# Editing a minibinder against an actinomycete oxidoreductase

The target is an NAD(P)-dependent oxidoreductase from Actinomycetes.

Target sequence: MANGLAKAGVSRLVWVGLASLVATEDGTPLMDTPGYPQEYRGFFLAHAAAVEVFANSELDWVSIAPAGDFEHENPERTGTYRVVPASADSRISYADLALALIDEIDEPRHHQALLGIAPE

Starting binder: MARLRLRRIELEEDEDDDSDVEDRVLRMVKRFDERRRRPEPGGDADEAVILLFTVDKGTRGALASLVLVPASR

In silico complex, binder last:
Amino acid sequence: MANGLAKAGVSRLVWVGLASLVATEDGTPLMDTPGYPQEYRGFFLAHAAAVEVFANSELDWVSIAPAGDFEHENPERTGTYRVVPASADSRISYADLALALIDEIDEPRHHQALLGIAPE
Amino acid sequence: MARLRLRRIELEEDEDDDSDVEDRVLRMVKRFDERRRRPEPGGDADEAVILLFTVDKGTRGALASLVLVPASR
């Protein structure tokens, strides 16, 4: 799959990742921190396997994920974002995550990394 | 041995595809989150759903599903 993308002329891959895979401040993935819900760990691990496939490719990739989760109750767009370590109580709007995605598509600044995104 | 298989999940598209890029990306992010929060009954537990944006000539966003499949039988 990943080699097929490179052969088709695709050189950069940007995707929406999961906060559960993003490292917290001390470097531990969020899903491995004490108290993090394990009900969906199989889904998180499937995503991690997909990330490994891309990481073993020649593609220039980056994962853009909420540092914690999306804000689901009528979120306000702030128009800002920061790259931060994962935190389970961090929230970001869909619109602000979309800004981070577009920025990395248009002007690559991060490479081969799982990013956590939060409002400024 | 698991392997990835791309399954394209297309959004309902405008007829001429004139939507603003920011609006398209916003809608794709919302749909990705909805699928993540609501696993489908009968869905494959090994499925990884990833919203991918490939960059090539004429950059475009796309919604895709990547499925881990068991080794070939």
């Amino acid at each position: 799959m990943a080699n097929g993308l490179a052969k088709a002329g695709v050189s950069r891959l940007v995707w929406v990742g999961l906060a559960s895979l993003v490292a917290t401040e001390d470097g531990t993935p969020l899903m491995d921190t004490p108290g993090y819900p394990q009900e969906y760990r199989g889904f998180f691990l499937a995503h991690a396997a997909a990330v490994e496939v891309f990481a073993n490719s020649e593609l220039d990739w980056v994962s853009i994920a909420p540092a914690g989760d999306f804000e689901h109750e009528n979120p306000e767009r702030t128009g800002t974002y920061r790259v931060v370590p994962a935190s389970a109580d961090s929230r970001i709007s869909y619109a602000d995550l979309a800004l981070a995605l577009i920025d990395e598509i248009d002007e690559p600044r991060h490479h081969q990394a799982l990013l956590g995104i939060a409002p400024e | 041995m698991a392997r990835l298989r791309l399954r394209r999940i297309e959004l309902e598209e405008d007829e001429d595809d004139d939507s603003d890029v920011e609006d398209r990306v916003l809608r794709m992010v919302k749909r990705f989150d909805e699928r993540r929060r609501r696993p489908e009954p009968g869905g494959d537990a090994d499925e990884a759903v990833i919203l991918l944006f490939t960059v090539d000539k004429g950059t475009r966003g796309a919604l895709a599903s990547l499925v881990l499949v068991p080794a070939s039988r």

All structures and outcomes described here are computational predictions rather than measurements.

## Step 1: L66M

Variant L66M has a predicted affinity about equal to that of the starting binder. Neither leucine nor methionine at this position in the binder's third strand makes a lasting target contact. The edit is not kept.

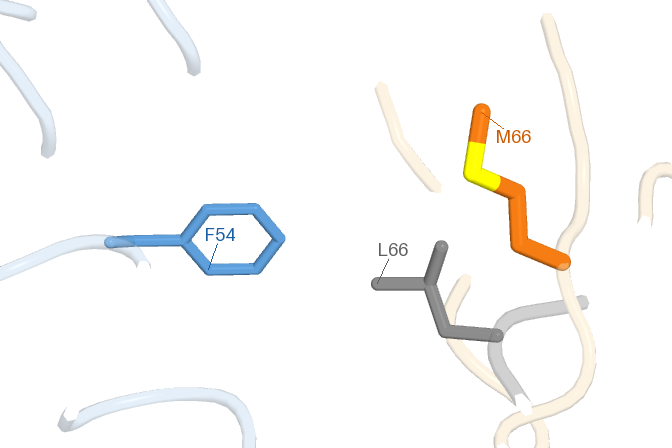
L66M and target Phe54, with the old side chain in gray, the new one in orange and the target in blue. Here and below, any dashes link polar atoms that lie close in one sampled model; the discussion ignores those that don't recur across predictions.

## Step 2: F32Y+D33Y+L51I

For F32Y+D33Y+L51I, the model expects binding to fall. In the binder's helix, Phe32 originally rests on target Val16 and Leu18, and Asp33 hydrogen-bonds to target His72 and Tyr94. Leu51, in the second strand, pairs its backbone with target Val16. The variant cannot be placed reliably, so its contacts are unknown, and it is discarded.

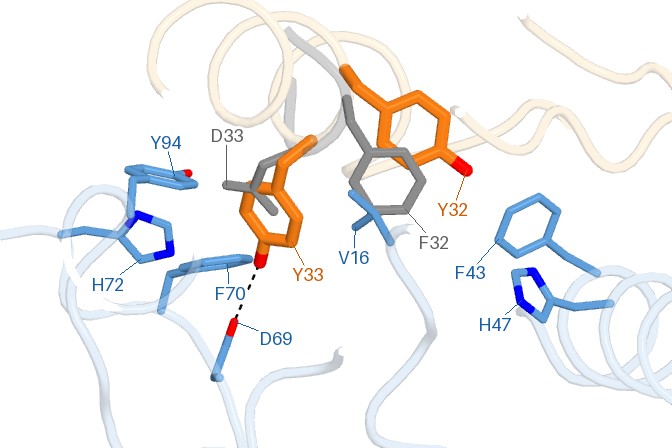
F32Y and D33Y with target residues including Val16, Phe70, His72 and Tyr94.

## Step 3: K30E+A45T

Edited by K30E+A45T, the binder is predicted to bind much more strongly. Helix position 30 lies against target Tyr94 before and after the charge reversal, while loop position 45 stays unengaged. Elsewhere, binder Val55 and Lys57 gain backbone hydrogen bonds to target Ser11 and Gly9, respectively. This extended pairing may explain the gain, though neither edit can be credited alone. Both are carried forward.

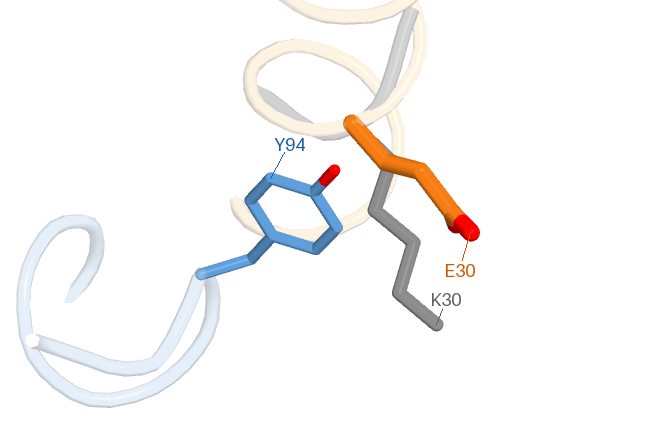
K30E and target Tyr94.

## Step 4: K57R

Variant K57R has far lower predicted affinity than the best design so far. Arginine preserves this loop residue's charge, its backbone bond to target Gly9 and its contact with target Ser11. Binder Val69 and Ala71 lose touch with target Ala46 and Phe43, but nothing local explains the drop. Lys57 stays.

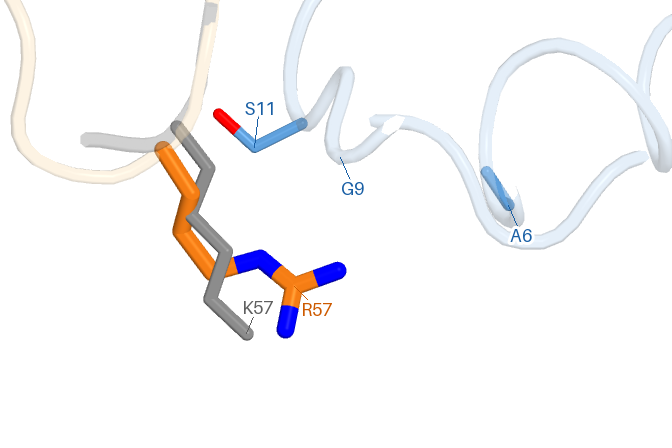
K57R with target Ala6, Gly9 and Ser11.

## Step 5: S19R+E40M+T54E

For S19R+E40M+T54E, the model expects binding to rise. Helix position 19 and loop position 40 remain out of steady contact, and second-strand Glu54 touches target Val10 and Leu13 as threonine did. Binder Val21 and Val29 now reach target Ile102 and Leu97, suggesting a better-seated helix. The edits are kept as a group, their separate effects unknown.

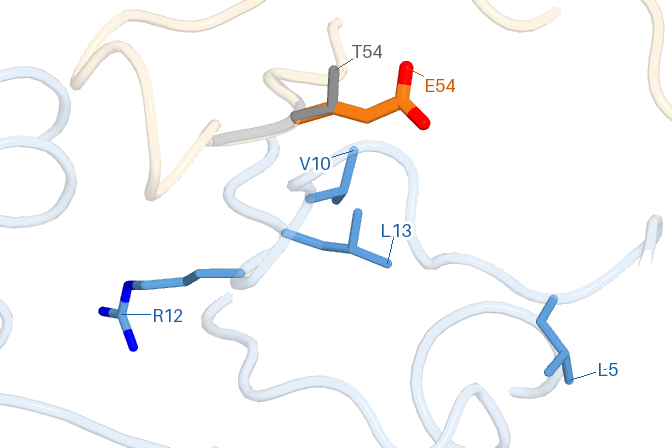
T54E with target Leu5, Val10, Arg12 and Leu13.

## Step 6: D18R

With D18R, the binder is predicted to bind more strongly. Asp18, in the helix, has no steady partner, whereas arginine lies against target Ile102 and forms a salt bridge with target Asp103. A long, positive side chain plausibly suits this meeting of hydrophobic and acidic surface. Binder Leu11 also gains contact with target Ile102 and Asp106. This becomes the best design so far.

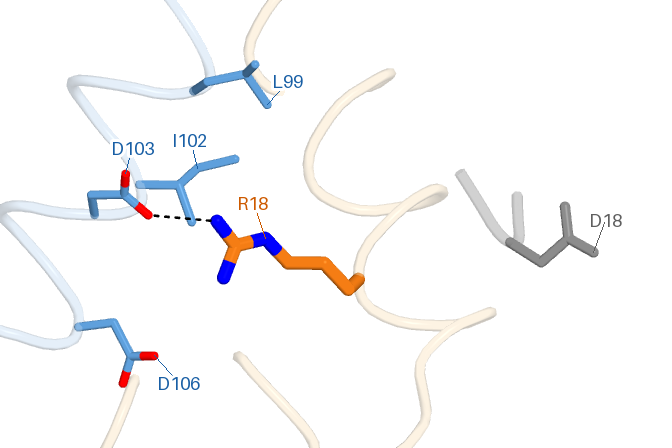
D18R with target Leu99, Ile102, Asp103 and Asp106, the old binder overlaid on the new pose.

## Step 7: R5K+D46N+L52Y

Variant R5K+D46N+L52Y has sharply reduced predicted affinity. First-strand position 5 remains unengaged, and loop position 46 still touches target Phe43. In the second strand, Leu52 contacts target Leu13, Trp15 and Phe54, but tyrosine retains only Leu13. Binder Leu11 and Val29 also lose contacts. No single edit can be blamed, and none is kept.

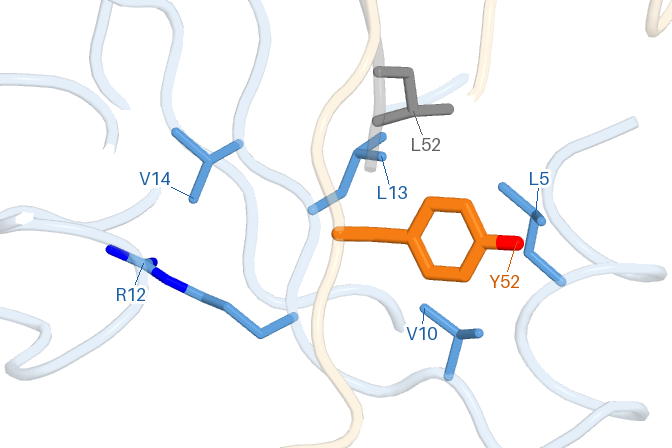
L52Y with target residues including Val10, Leu13 and Val14, the old binder overlaid on the new pose.

## Step 8: R8E+L52Y+D56N

For R8E+L52Y+D56N, the model expects binding to fall steeply. First-strand position 8 has no steady partner with either charge, and Tyr52 keeps only target Trp15. At the end of the second strand, Asn56 hydrogen-bonds to target Ser11, which aspartate only grazes. That new bond evidently does not rescue the combination, which is dropped.

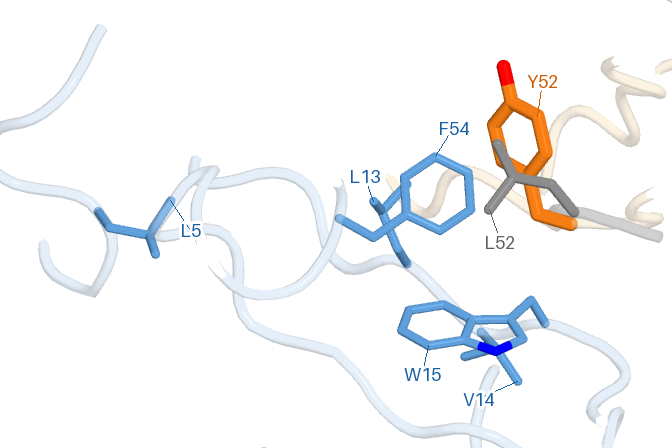
L52Y with target residues including Leu13, Trp15 and Phe54.

## Step 9: L52Y

With L52Y alone, the binder is predicted to bind about as strongly as the best design so far. Tyrosine gives up target Leu13 but keeps Trp15 and Phe54, so its ring seems an adequate substitute on this hydrophobic patch. The two preceding losses therefore probably involve the accompanying edits. Leu52 is retained.

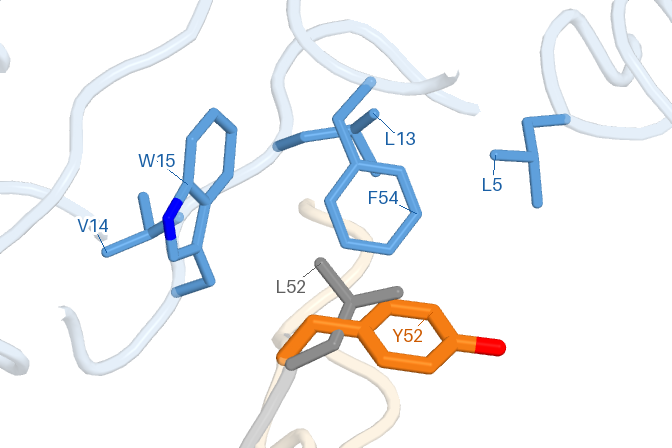
L52Y with target residues including Leu13, Trp15 and Phe54.

## Step 10: R8Q

Variant R8Q has much lower predicted affinity. Neither side chain steadily touches the target, yet binder Leu11 loses target Ile102 and Asp106, and binder Asp46 loses target Phe43. Arg8 may act indirectly, through the fold or overall charge, which would also fit step 8. It stays.

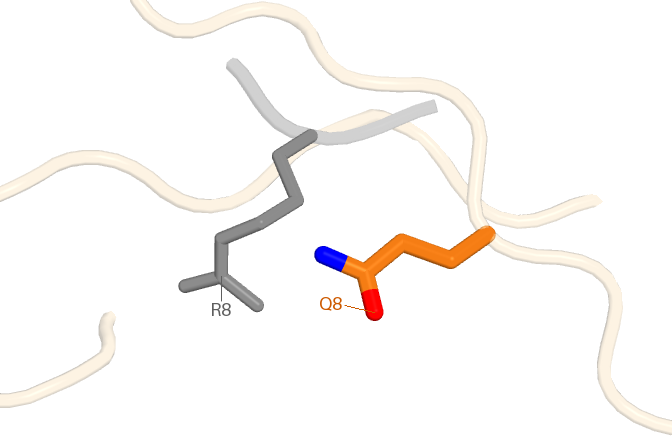
R8Q, with the old binder overlaid on the new pose and no target residue near enough to draw.

## Step 11: R37P+E54R+P70L

For R37P+E54R+P70L, the model expects a large fall in binding. The binder shifts, and helix position 37 exchanges target His72 for Tyr40 and Phe43. Arg54 leaves target Val10 and Leu13 for Ile105 and a salt bridge with Asp106. Third-strand Leu70 settles on target Ala46 and Ala50, where proline only brushes Ala46. These contacts may simply reflect displacement, and proline can disturb a helix, but the cause is not isolated. The variant is discarded.

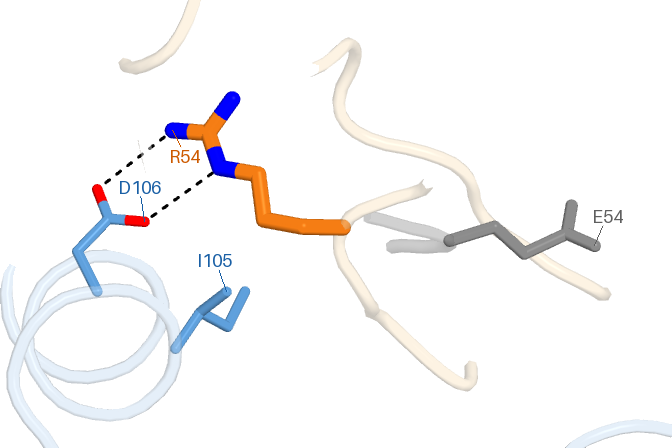
E54R with target Ile105 and Asp106, the old binder overlaid on the new pose.

## Step 12: L52K

Edited by L52K, the binder is predicted to bind far less strongly. Lysine holds none of leucine's contacts with target Leu13, Trp15 and Phe54, and the binder moves. A patch that accepts leucine or tyrosine probably resists burying a charge. Leu52 stays.

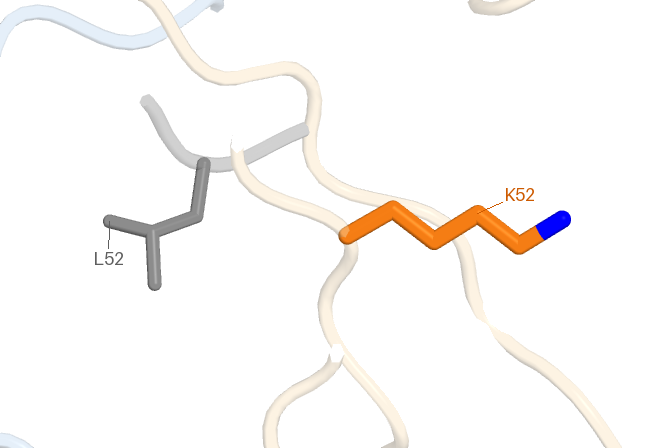
L52K, with the old binder overlaid on the new pose and no target residue near enough to draw.

## Step 13: L26I

Variant L26I roughly matches the best design so far in predicted affinity. This helix residue keeps target Tyr94 and Ala95 and adds Ala98, while binder Glu22 loses target Leu99. The site appears to accept either similarly sized aliphatic side chain. The edit is not adopted.

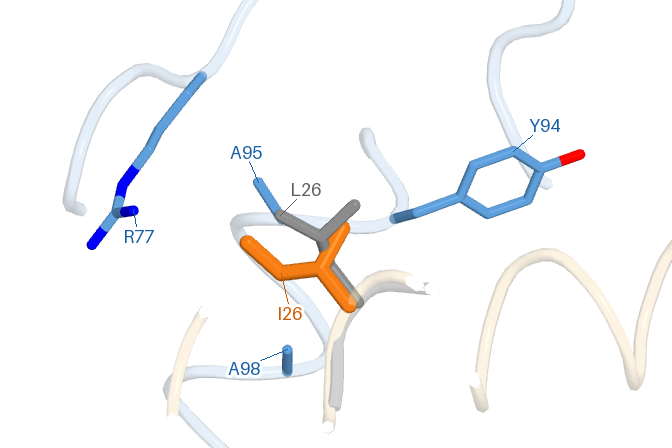
L26I with target Arg77, Tyr94, Ala95 and Ala98.

## Step 14: L26W

For L26W, the model expects binding to fall sharply. Tryptophan still touches target Tyr94 and Ala95, but binder Val29 loses target Leu97, and binder Asp46 and Ala71 lose target Phe43. The bulky ring may keep the helix from seating closely. Leu26 is retained.

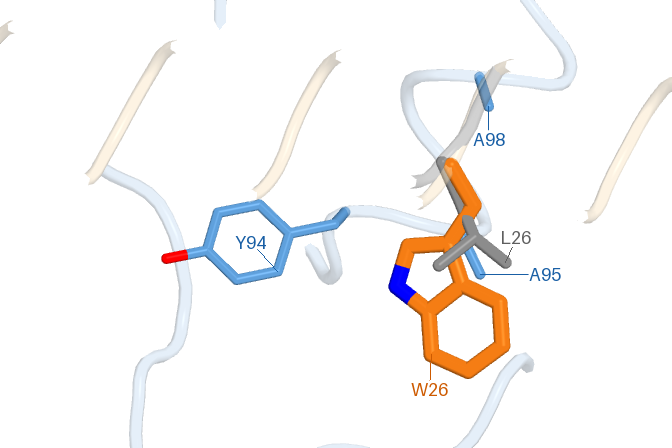
L26W with target Tyr94, Ala95 and Ala98.

## Step 15: R3I+F32W

With R3I+F32W, the binder is predicted to bind much less strongly. First-strand position 3 loses its faint contact with target Leu5. Trp32 keeps target Val16 but trades Phe70 for Leu18, and binder Val29 loses target Tyr94 and Leu97. Crowding by the larger ring is plausible, although R3I may contribute. Neither edit is kept.

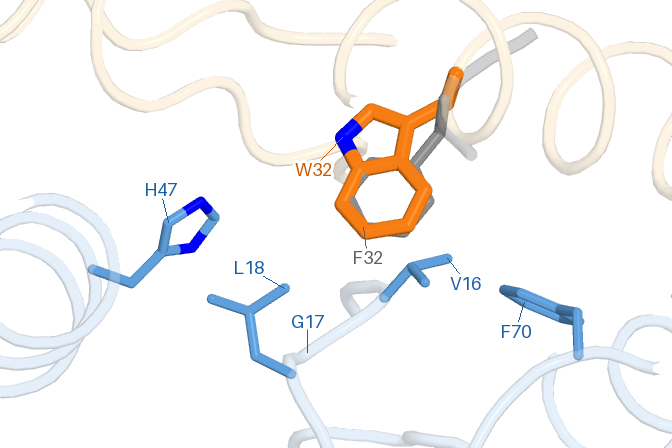
F32W with target residues including Val16, Leu18 and Phe70.

## Step 16: L52Y+D56N

Variant L52Y+D56N has lower predicted affinity than the best design so far. Tyr52 contacts target Trp15 and Phe54 as in step 9, while Asn56, like aspartate, only skims the target around Gly9 and Ser11. The comparison suggests that D56N is costly alongside Tyr52, though its own contacts do not show why. The pair is dropped.

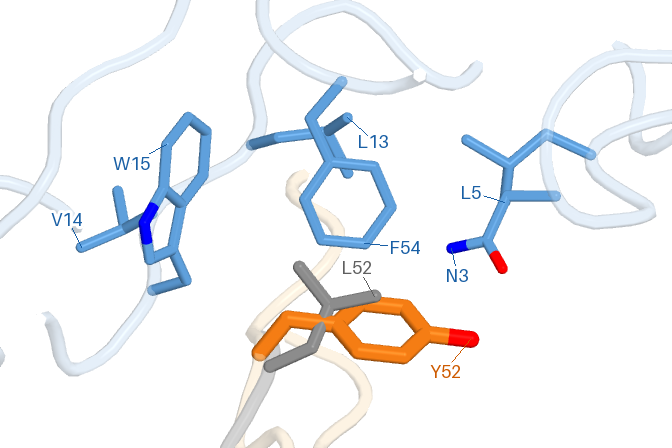
L52Y with target residues including Leu13, Trp15 and Phe54.

## Step 17: L51R

For L51R, the model expects a steep fall in binding. Arginine preserves the second strand's backbone bond to target Val16 but loses leucine's packing against it. The binder shifts, and its Leu11 leaves target Ile102 and Asp106. Backbone pairing here apparently needs hydrophobic support, so Leu51 stays.

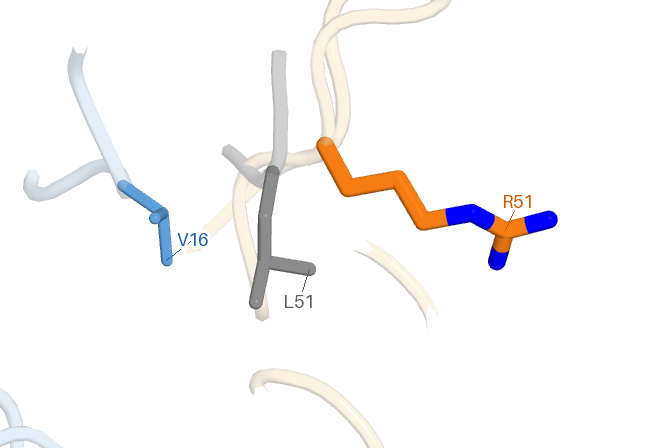
L51R and target Val16.

## The best design

The step 6 design is the best overall, carrying D18R+S19R+K30E+E40M+A45T+T54E. It is predicted to bind much more strongly than the starting binder, with a confidently modelled interface.

Final binder: MARLRLRRIELEEDEDDRRDVEDRVLRMVERFDERRRRPMPGGDTDEAVILLFEVDKGTRGALASLVLVPASR

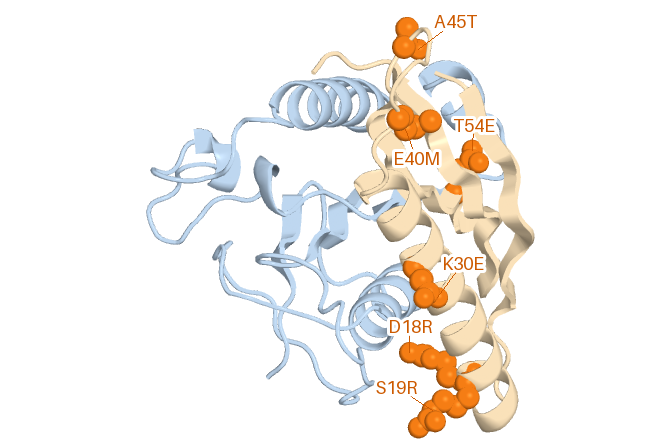
The final complex, with the target in pale blue, the binder in pale orange and side chains changed from the start as orange spheres.

## What this target wants

The predictions favor a binder strand that pairs with the target's backbone from Gly9 to Val16, through binder Leu51, Phe53, Val55 and Lys57. Position 51 does better with leucine than arginine against target Val16. Position 52 suits leucine, or tyrosine as a lone edit, against target Trp15 and Phe54.

They also favor a helix that lays Val21, Val25, Leu26 and Val29 along the target's Tyr94 to Ile102 surface, with isoleucine equally acceptable at 26. Binder Phe32 covers target Val16 and Phe70, and binder Asp33 hydrogen-bonds to target His72 and Tyr94. Arginine at 18, facing target Asp103, is the only edit shown to improve predicted binding by itself.

The models argue against positive charge at binder positions 51 and 52, tryptophan at 26 and, less certainly, larger rings at 32. They also favor keeping Arg8 and Lys57, whose replacement is costly for reasons the local contacts do not reveal.